Side-chain recognition at the PNPLA domain of mouse PNPLA6

The surface covered by this 90-residue helical minibinder lies on the PNPLA domain of mouse patatin-like phospholipase domain-containing protein 6. It runs from a largely nonpolar helical patch, past exposed arginines, to a pair of strands and their connecting loop.

Target sequence: LVLGGGGARGCSHIGVLKALEEAGVPVDLVGGTSIGSFIGALYAEERSASRTKQRAREWAKSMTSVLEPVLDLTYPVTSMFTGSAFNRSIHRVFQDKQIEDLWLPYFNVTTDITASAMRVHKDGSLWRYVRASMTLSGYLPPLCDPKDGHLLMDGGYINNLPADIAR

Starting binder: ESPLEQFRKFMTRLIAEVGDERAYRRFERLFKRLVRLEAEFAEKFRKGGDPKELARIQDQIFETQEQILDLFLKVDKKKRRQERRRHHHQ

The predicted pose of the binder on its target:
Amino acid sequence: LVLGGGGARGCSHIGVLKALEEAGVPVDLVGGTSIGSFIGALYAEERSASRTKQRAREWAKSMTSVLEPVLDLTYPVTSMFTGSAFNRSIHRVFQDKQIEDLWLPYFNVTTDITASAMRVHKDGSLWRYVRASMTLSGYLPPLCDPKDGHLLMDGGYINNLPADIAR
Amino acid sequence: ESPLEQFRKFMTRLIAEVGDERAYRRFERLFKRLVRLEAEFAEKFRKGGDPKELARIQDQIFETQEQILDLFLKVDKKKRRQERRRHHHQ
Repeated sequence: LVLGGGGARGCSHIGVLKALEEAGVPVDLVGGTSIGSFIGALYAEERSASRTKQRAREWAKSMTSVLEPVLDLTYPVTSMFTGSAFNRSIHRVFQDKQIEDLWLPYFNVTTDITASAMRVHKDGSLWRYVRASMTLSGYLPPLCDPKDGHLLMDGGYINNLPADIAR
Repeated sequence: ESPLEQFRKFMTRLIAEVGDERAYRRFERLFKRLVRLEAEFAEKFRKGGDPKELARIQDQIFETQEQILDLFLKVDKKKRRQERRRHHHQ
């Protein structure tokens, strides 16, 4: 199962997970880009579409609450605080879990802007690579990968639907 | 004017409106640290520094930014309380 990026696609992804569960289709591997990497990681932890939906909803509510006093501010202040809140929220959701320790095998995709290439993350810090996969220009700096120092951004620049990687 | 200087002016003005000297001193320490860490990261990245050290510096930048966010939220909450008290008195 591969979940793509896109601003409002989070609800769609949860719907897909529910439909697969209702049809009795086993999910043996989860992959994703951007918002799909976030939903996919939650599902790899929970193995339940309804639990995934609940945690995603709680995360969105938490973000809205923190951002409320920030919304009336102007650039660059809004960008800095929005980025900080986002970074912290992703870390709080996944803590210090490693990708290779998830219940379901998981991967996500980022754009390596140093190499102008796609990068697939099958191991390492879950929160870092989810955050990197969701990094949009103007709100967060690219993540420096500890493996080689390359700068990582949202995977949607190169591969919005990494189905070929799942094979 | 640089984005960091615009940010500094915003925070110092907000803290001055609340009249919180302790918050001002903490912001100054955090802002100094942020500027130093960003300069260090940029220099070492340009020179092709050790990837793990670069990532560690970036983690310290993220931690500093989180601390500044927490300070903003605390000061903003205090400002809102002060405005409510003035409103009730009038």

The binder's first helix lies on target Pro76, Val77, Met80 and Phe81, and its second reaches target Cys144 and Leu151 in the strands. The third spans both regions and meets target Arg88 and Arg128.

All structures here are computed, and each outcome is a predicted shift in binding rather than a measurement. Every variant is built on and compared with the reference, the best design so far. Substitutions are always in the binder, and the residues they contact belong to the target.

1. Gln58Leu, Asp59Trp and Phe62Tyr alter the third helix, where Gln58 hydrogen-bonds to the backbone of Pro142 and Cys144, Asp59 pairs with Arg128, and Phe62 rests on Asn87 and Leu143. The calculation strongly disfavors the variant. No reliable pose emerges, so new contacts cannot be assigned, but removing two polar anchors is a plausible cause.

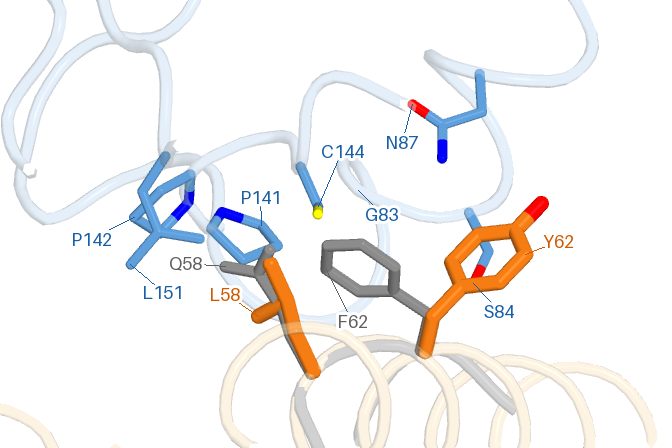
Gln58Leu and Phe62Tyr near target Asn87, Pro142 and Cys144, with the old binder overlaid on the new pose (old side chains gray, new orange, target blue). Here and below, any dashes link polar atoms that lie close in one sampled model; some don't hold up in repeat predictions, and the text doesn't count them.

2. Phe7Leu, Phe45His and Ala55Val change one residue per helix. Phe7 covers Val77, Met80 and Phe81, Phe45 touches Leu151, and Ala55 touches Pro146. A large predicted gain makes this the reference. Leu7 keeps Met80 and Phe81, His45 adds a hydrogen bond to the Gly149 backbone, and Val55 extends to Cys144. A better fit at either end of the site could be responsible.

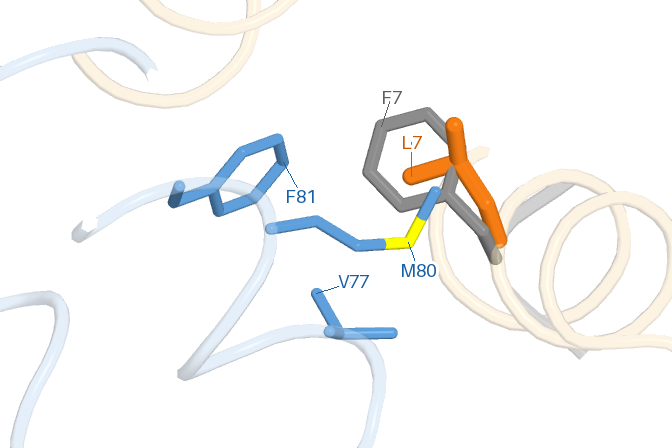
Phe7Leu beside target Val77, Met80 and Phe81.

3. Leu54Ile, Ile61Ala and Gln65Gly lie along the third helix. Leu54 contacts Cys144, Ile61 has no lasting partner, and Gln65 grazes Ser84. The variant is predicted to bind more weakly. Ile54 now only brushes Cys144, and binder His45 leaves Leu151. Altered branching at 54, or reduced support for the helix, may loosen the fit.

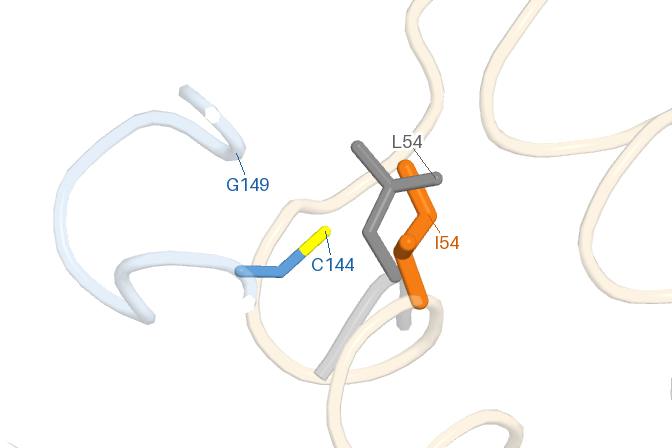
Leu54Ile beside target Cys144 and Gly149.

4. Phe41Ile, Leu69Ile and Phe72Thr replace nonpolar contacts: Phe41 with Cys144, Leu69 with Phe81, Ser84 and Ala85, and Phe72 with target Leu73 and Phe81. The predicted loss is large. Ile41 scarcely reaches Cys144, while Ile69 and Thr72 retain only Phe81. Side chains that branch close to the backbone probably cover these surfaces poorly.

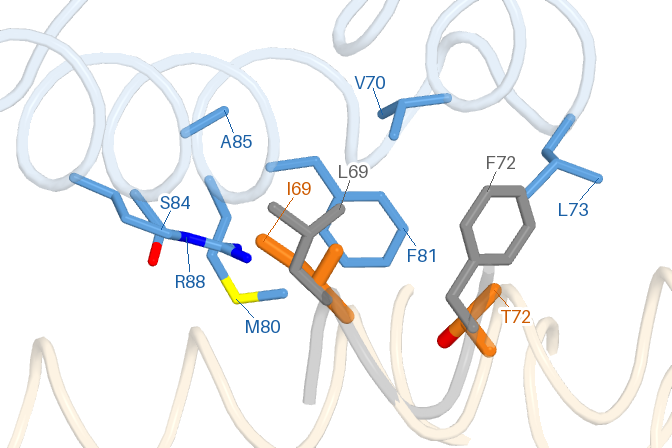
Leu69Ile and Phe72Thr among target Leu73, Phe81, Ser84 and Ala85.

5. Gln58Phe, Phe62Trp and Phe72Ile change the residues that meet the Pro142 and Cys144 backbone, Asn87 and Leu143, and target Leu73 and Phe81, respectively. Binding is predicted to be much weaker. Trp62 gains a hydrogen bond to the Ser84 backbone but leaves Leu143, and Ile72 keeps both partners. Phe58 lies against the strand without hydrogen-bonding to it, a likely cost that new contacts fail to repay.

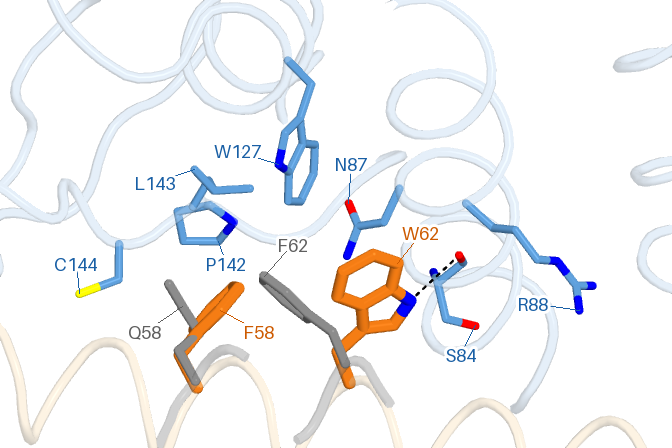
Phe62Trp and Gln58Phe near target Ser84, Trp127, Leu143 and Cys144.

6. Leu4Trp and Gln65Leu replace residues that skim Met80 and Ser84, respectively, while His45Arg replaces the partner of Gly149 and Leu151. Predicted binding is essentially unchanged, and the reference stays. Trp4 and Leu65 both settle on Met80, and Arg45 keeps Leu151 without the Gly149 bond. The gains and losses may cancel.

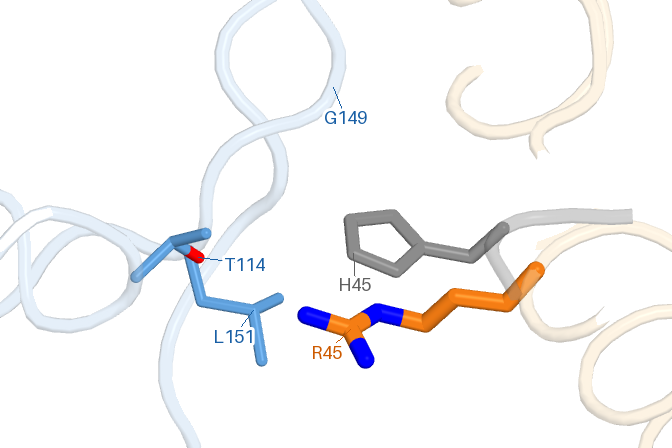
His45Arg beside target Thr114, Gly149 and Leu151.

7. Leu4Asn changes a marginal neighbor of Met80, and Phe62Met changes the residue on Asn87 and Leu143. The calculation slightly favors the pair, and both are carried forward. Their partners remain the same, so the contacts do not explain the gain.

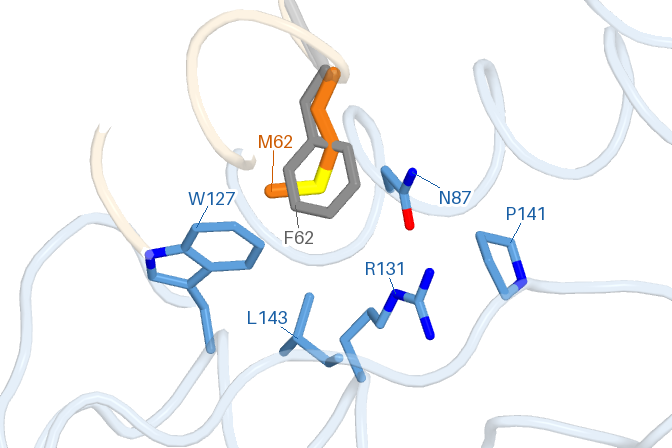
Phe62Met near target Asn87, Trp127 and Leu143.

8. Pro3Met, Gln58Asp and Met62Asn affect contacts with Pro76, the Pro142 and Cys144 backbone, and Asn87 and Leu143, respectively. A large predicted loss follows. Met3 adds Met80, but Asp58 makes neither backbone hydrogen bond and Asn62 hardly reaches its partners. Aspartate is shorter than glutamine and lacks its amide donor, which probably makes it a poor match for the strand.

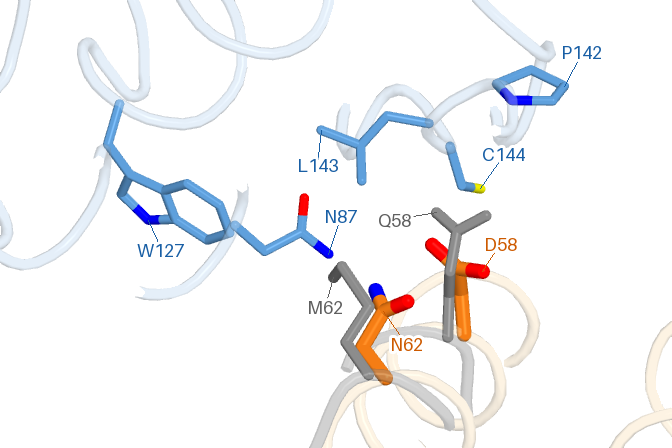
Gln58Asp and Met62Asn near target Asn87, Pro142, Leu143 and Cys144.

9. Pro3Val, Pro51Trp and Asp59Tyr replace a proline on Pro76, another on Asp148 and Gly149, and the charge partner of Arg128. The variant is strongly disfavored by the calculation. Val3 keeps Pro76, Trp51 adds Lys147, and Tyr59 touches Trp127 and Leu143 while hydrogen-bonding to Arg128. These additions may not make up for the salt bridge, or for prolines that help define where helices begin.

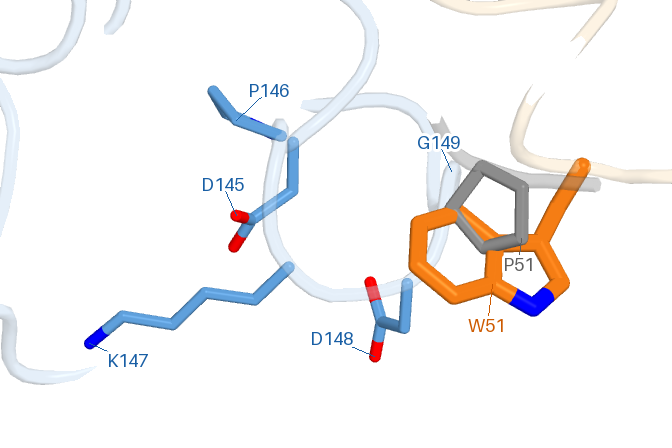
Pro51Trp beside target residues Asp145 to Gly149.

10. His45Phe, Val55Ala and Met62Phe restore starting residues. His45 touches Leu151, Val55 touches Cys144 and Pro146, and Met62 touches Asn87 and Leu143. The calculation finds little difference, and the reference is retained. Ala55 loses Cys144, while both phenylalanines keep the existing partners. This hints that binder Leu7, still present, mattered in variant 2.

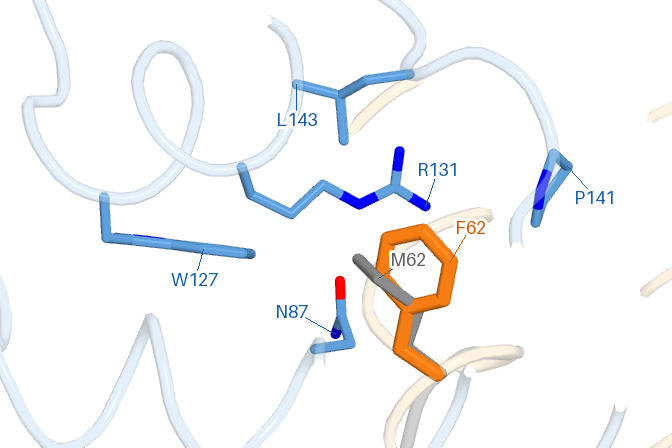
Met62Phe near target Asn87, Trp127 and Leu143.

11. Leu7Glu, Val55Ile and Met62Gln alter the contacts with Met80 and Phe81, Cys144 and Pro146, and Asn87 and Leu143, respectively. The variant is predicted to bind far more weakly. Ile55 keeps its partners, Glu7 loses Phe81, and Gln62 trades Leu143 for Trp127 and a hydrogen bond to Arg131. Placing a charge against the nonpolar patch is probably costly, as may be leaving Leu143.

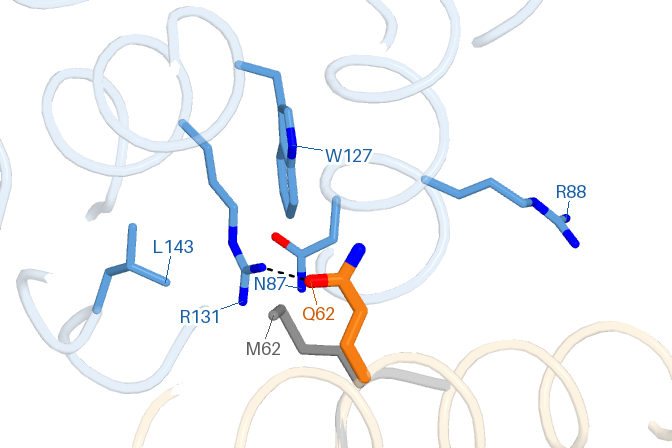
Met62Gln among target Asn87, Trp127, Arg131 and Leu143.

12. Leu34Lys, Gln65Gly and Asp76His change lightly engaged positions: Leu34, on the second helix, has no steady partner, Gln65 skims Ser84 and Asn87, and Asp76 skims Pro69. A slight predicted gain makes this the reference. Lys34 grazes Met80, the Gly65 backbone hydrogen-bonds to Ser84, and His76 rests on Pro69. Closer approach of the third helix may help, although glycine made no such bond in variant 3.

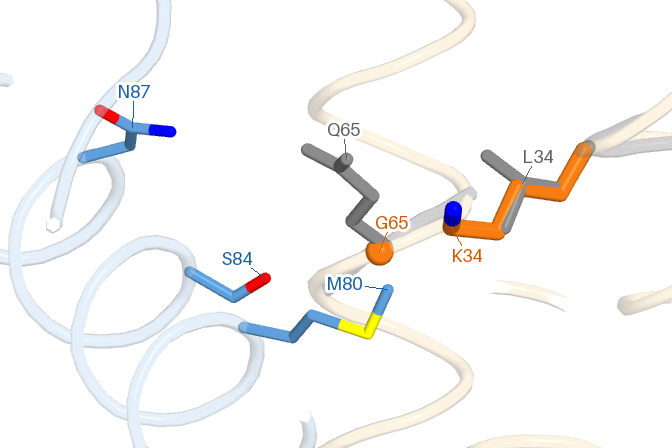
Gln65Gly and Leu34Lys near target Met80, Ser84 and Asn87.

13. Asn4Leu, Leu7Phe and His45Phe return to starting residues. Asn4 brushes Met80, Leu7 sits on Met80 and Phe81, and His45 engages Gly149 and Leu151. The result is a predicted loss. Phe7 regains Val77, but Phe45 lacks the Gly149 bond and binder Ile68 leaves Phe81. Since Phe45 was tolerated in variant 10, the bulkier ring at 7 is the likelier cause, though it is not tested alone.

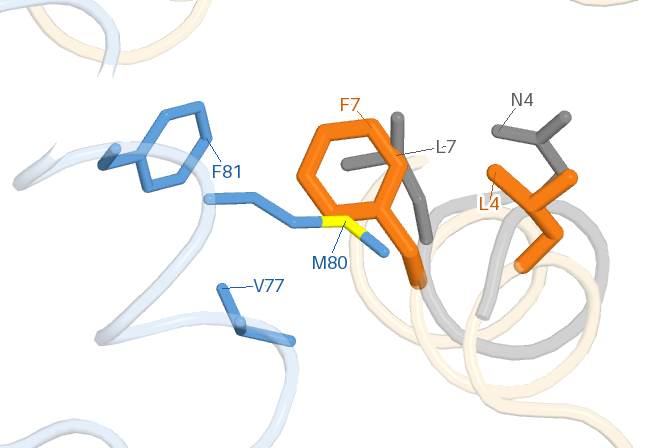
Leu7Phe and Asn4Leu beside target Val77, Met80 and Phe81.

14. Gln6Trp, Val55Glu and Met62Ser replace the residues on Pro76, on Cys144 and Pro146, and on Asn87 and Leu143. The calculation disfavors the combination. Trp6 stays on Pro76, and Glu55 exchanges Cys144 for a salt bridge with Arg128. Ser62 only grazes Asn87, and binder Gly65 loses its hydrogen bond. Serine seems too small to fill the space methionine leaves.

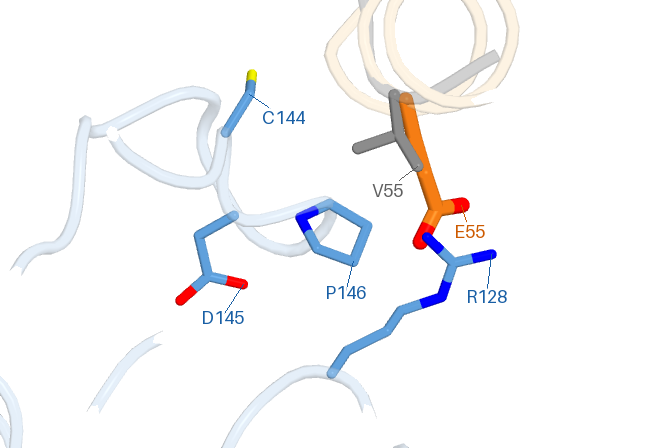
Val55Glu near target Arg128, Cys144 and Pro146.

15. Phe10Tyr changes the first-helix ring on target Leu73 and Val77, and Val55Glu again changes the residue on Cys144 and Pro146. Predicted binding holds level, and neither is adopted. Tyr10 keeps its partners, while Glu55 again gives up Cys144 and pairs with Arg128. That trade appears roughly even, which points away from Glu55 as the cause of the previous loss.

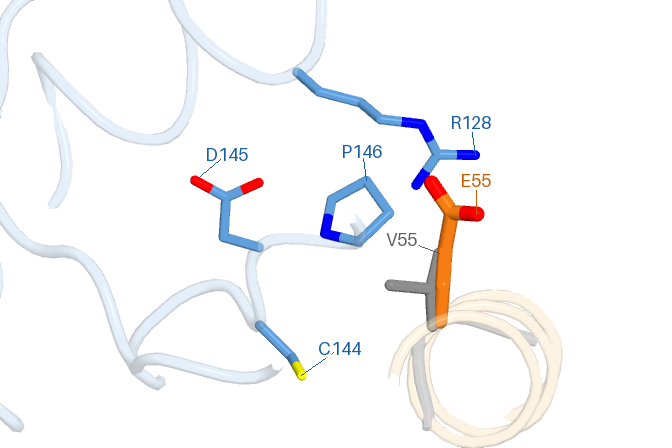
Val55Glu with target Arg128 and residues Cys144 to Pro146.

16. Ile57Thr and Arg85Ala change third-helix residues with no steady partner, and Gln58Glu changes the amide bonded to Pro142 and Cys144. The computed effect is neutral, leaving the reference in place. Thr57 and Ala85 remain unengaged, and Glu58 keeps the Cys144 hydrogen bond. Having glutamine's length probably lets it accept a bond that aspartate missed.

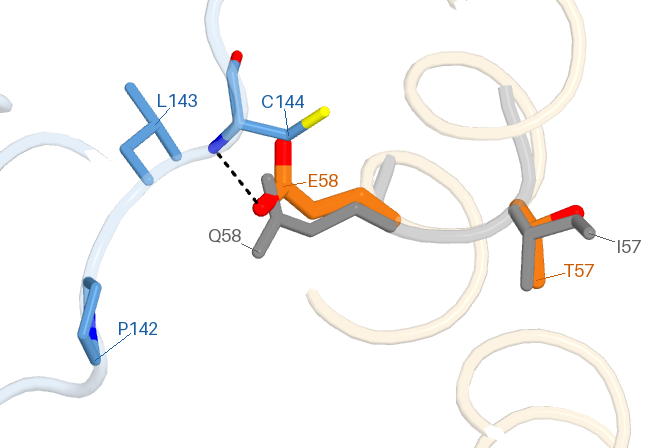
Gln58Glu and Ile57Thr beside target Pro142, Leu143 and Cys144.

17. Gln6Trp and Leu73Phe enlarge the binder residues on Pro76 and Pro69, respectively. No appreciable change is predicted, so the reference stands. Trp6 remains on Pro76, and Phe73 spreads onto Val66 and Val70. Extra nonpolar coverage at this edge apparently adds little. Tolerance of Trp6 also strengthens the case against Ser62 in variant 14.

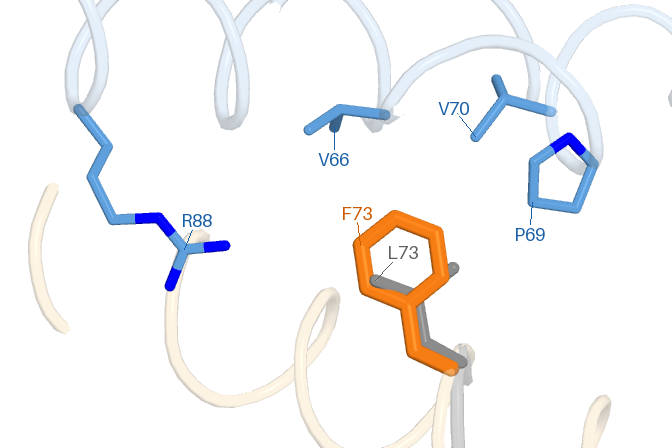
Leu73Phe beside target Val66, Pro69 and Val70.

18. Phe41Met, Leu69Met and Asp70Gln replace the ring on Cys144, the leucine on Phe81, Ser84 and Ala85, and the salt-bridge partner of Arg88. Weaker binding is predicted. Both methionines keep the old contacts, and Met69 adds Val66, but Gln70 scarcely meets Arg88, which pairs with binder Glu66 instead. Binder Gln58 also loses its Pro142 bond. These polar disruptions may outweigh the added packing.

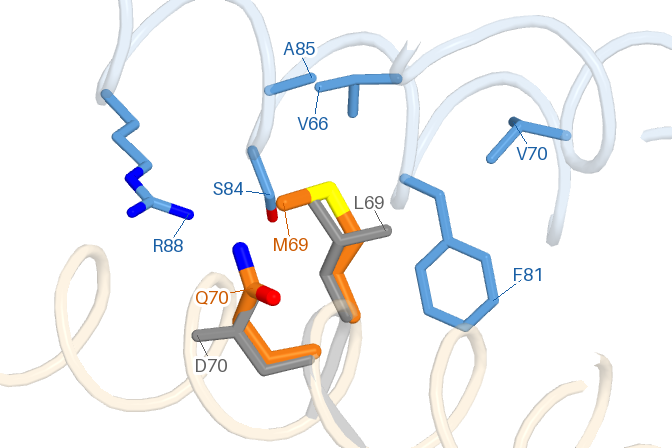
Leu69Met and Asp70Gln among target Val66, Phe81, Ala85 and Arg88.

The best design overall is variant 12, which carries Leu4Asn, Phe7Leu, Leu34Lys, Phe45His, Ala55Val, Phe62Met, Gln65Gly and Asp76His. Its interface is modelled with confidence, and it is predicted to bind much more tightly than the starting binder.

Final binder: ESPNEQLRKFMTRLIAEVGDERAYRRFERLFKRKVRLEAEFAEKHRKGGDPKELVRIQDQIMETGEQILDLFLKVHKKKRRQERRRHHHQ

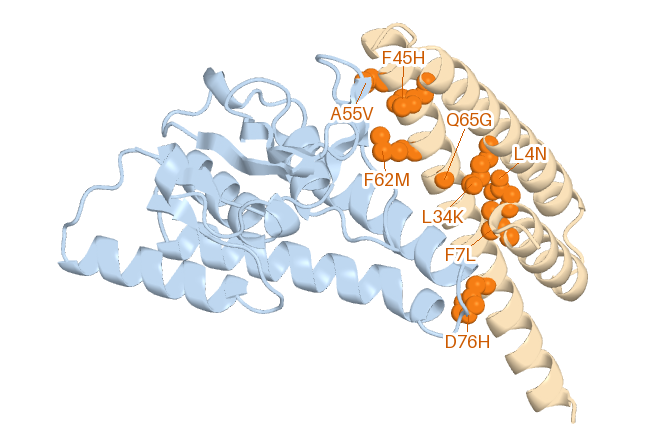
The final complex, with the target pale blue, the binder pale orange and side chains that differ from the start as orange spheres.

Because substitutions come in groups, preferences at single positions remain inferences. Over the helical patch around target Phe81, the predictions favor well-fitted nonpolar side chains: binder Leu7, Ile68, Leu69 and Phe72, with an aromatic ring at 10. At the target's strands, they favor binder Gln58 for its hydrogen bonds to the backbone, with glutamate tolerated, and methionine or phenylalanine at 62 to cover target Leu143. Binder Phe41, Pro51 and Leu54 complete this packing, while positions 45 and 55 accept more variety. Binder Asp59 and Asp70 match the two target arginines, and binder Gly65 and His76 may add a little.

The predictions argue against a charge at binder position 7, a nonpolar or shortened residue at 58, a small or polar one at 62, branching near the backbone at 41, 54, 69 or 72, and removal of either salt-bridging aspartate. They favor preserving fit and polar pairing over adding bulk to touch more of the target.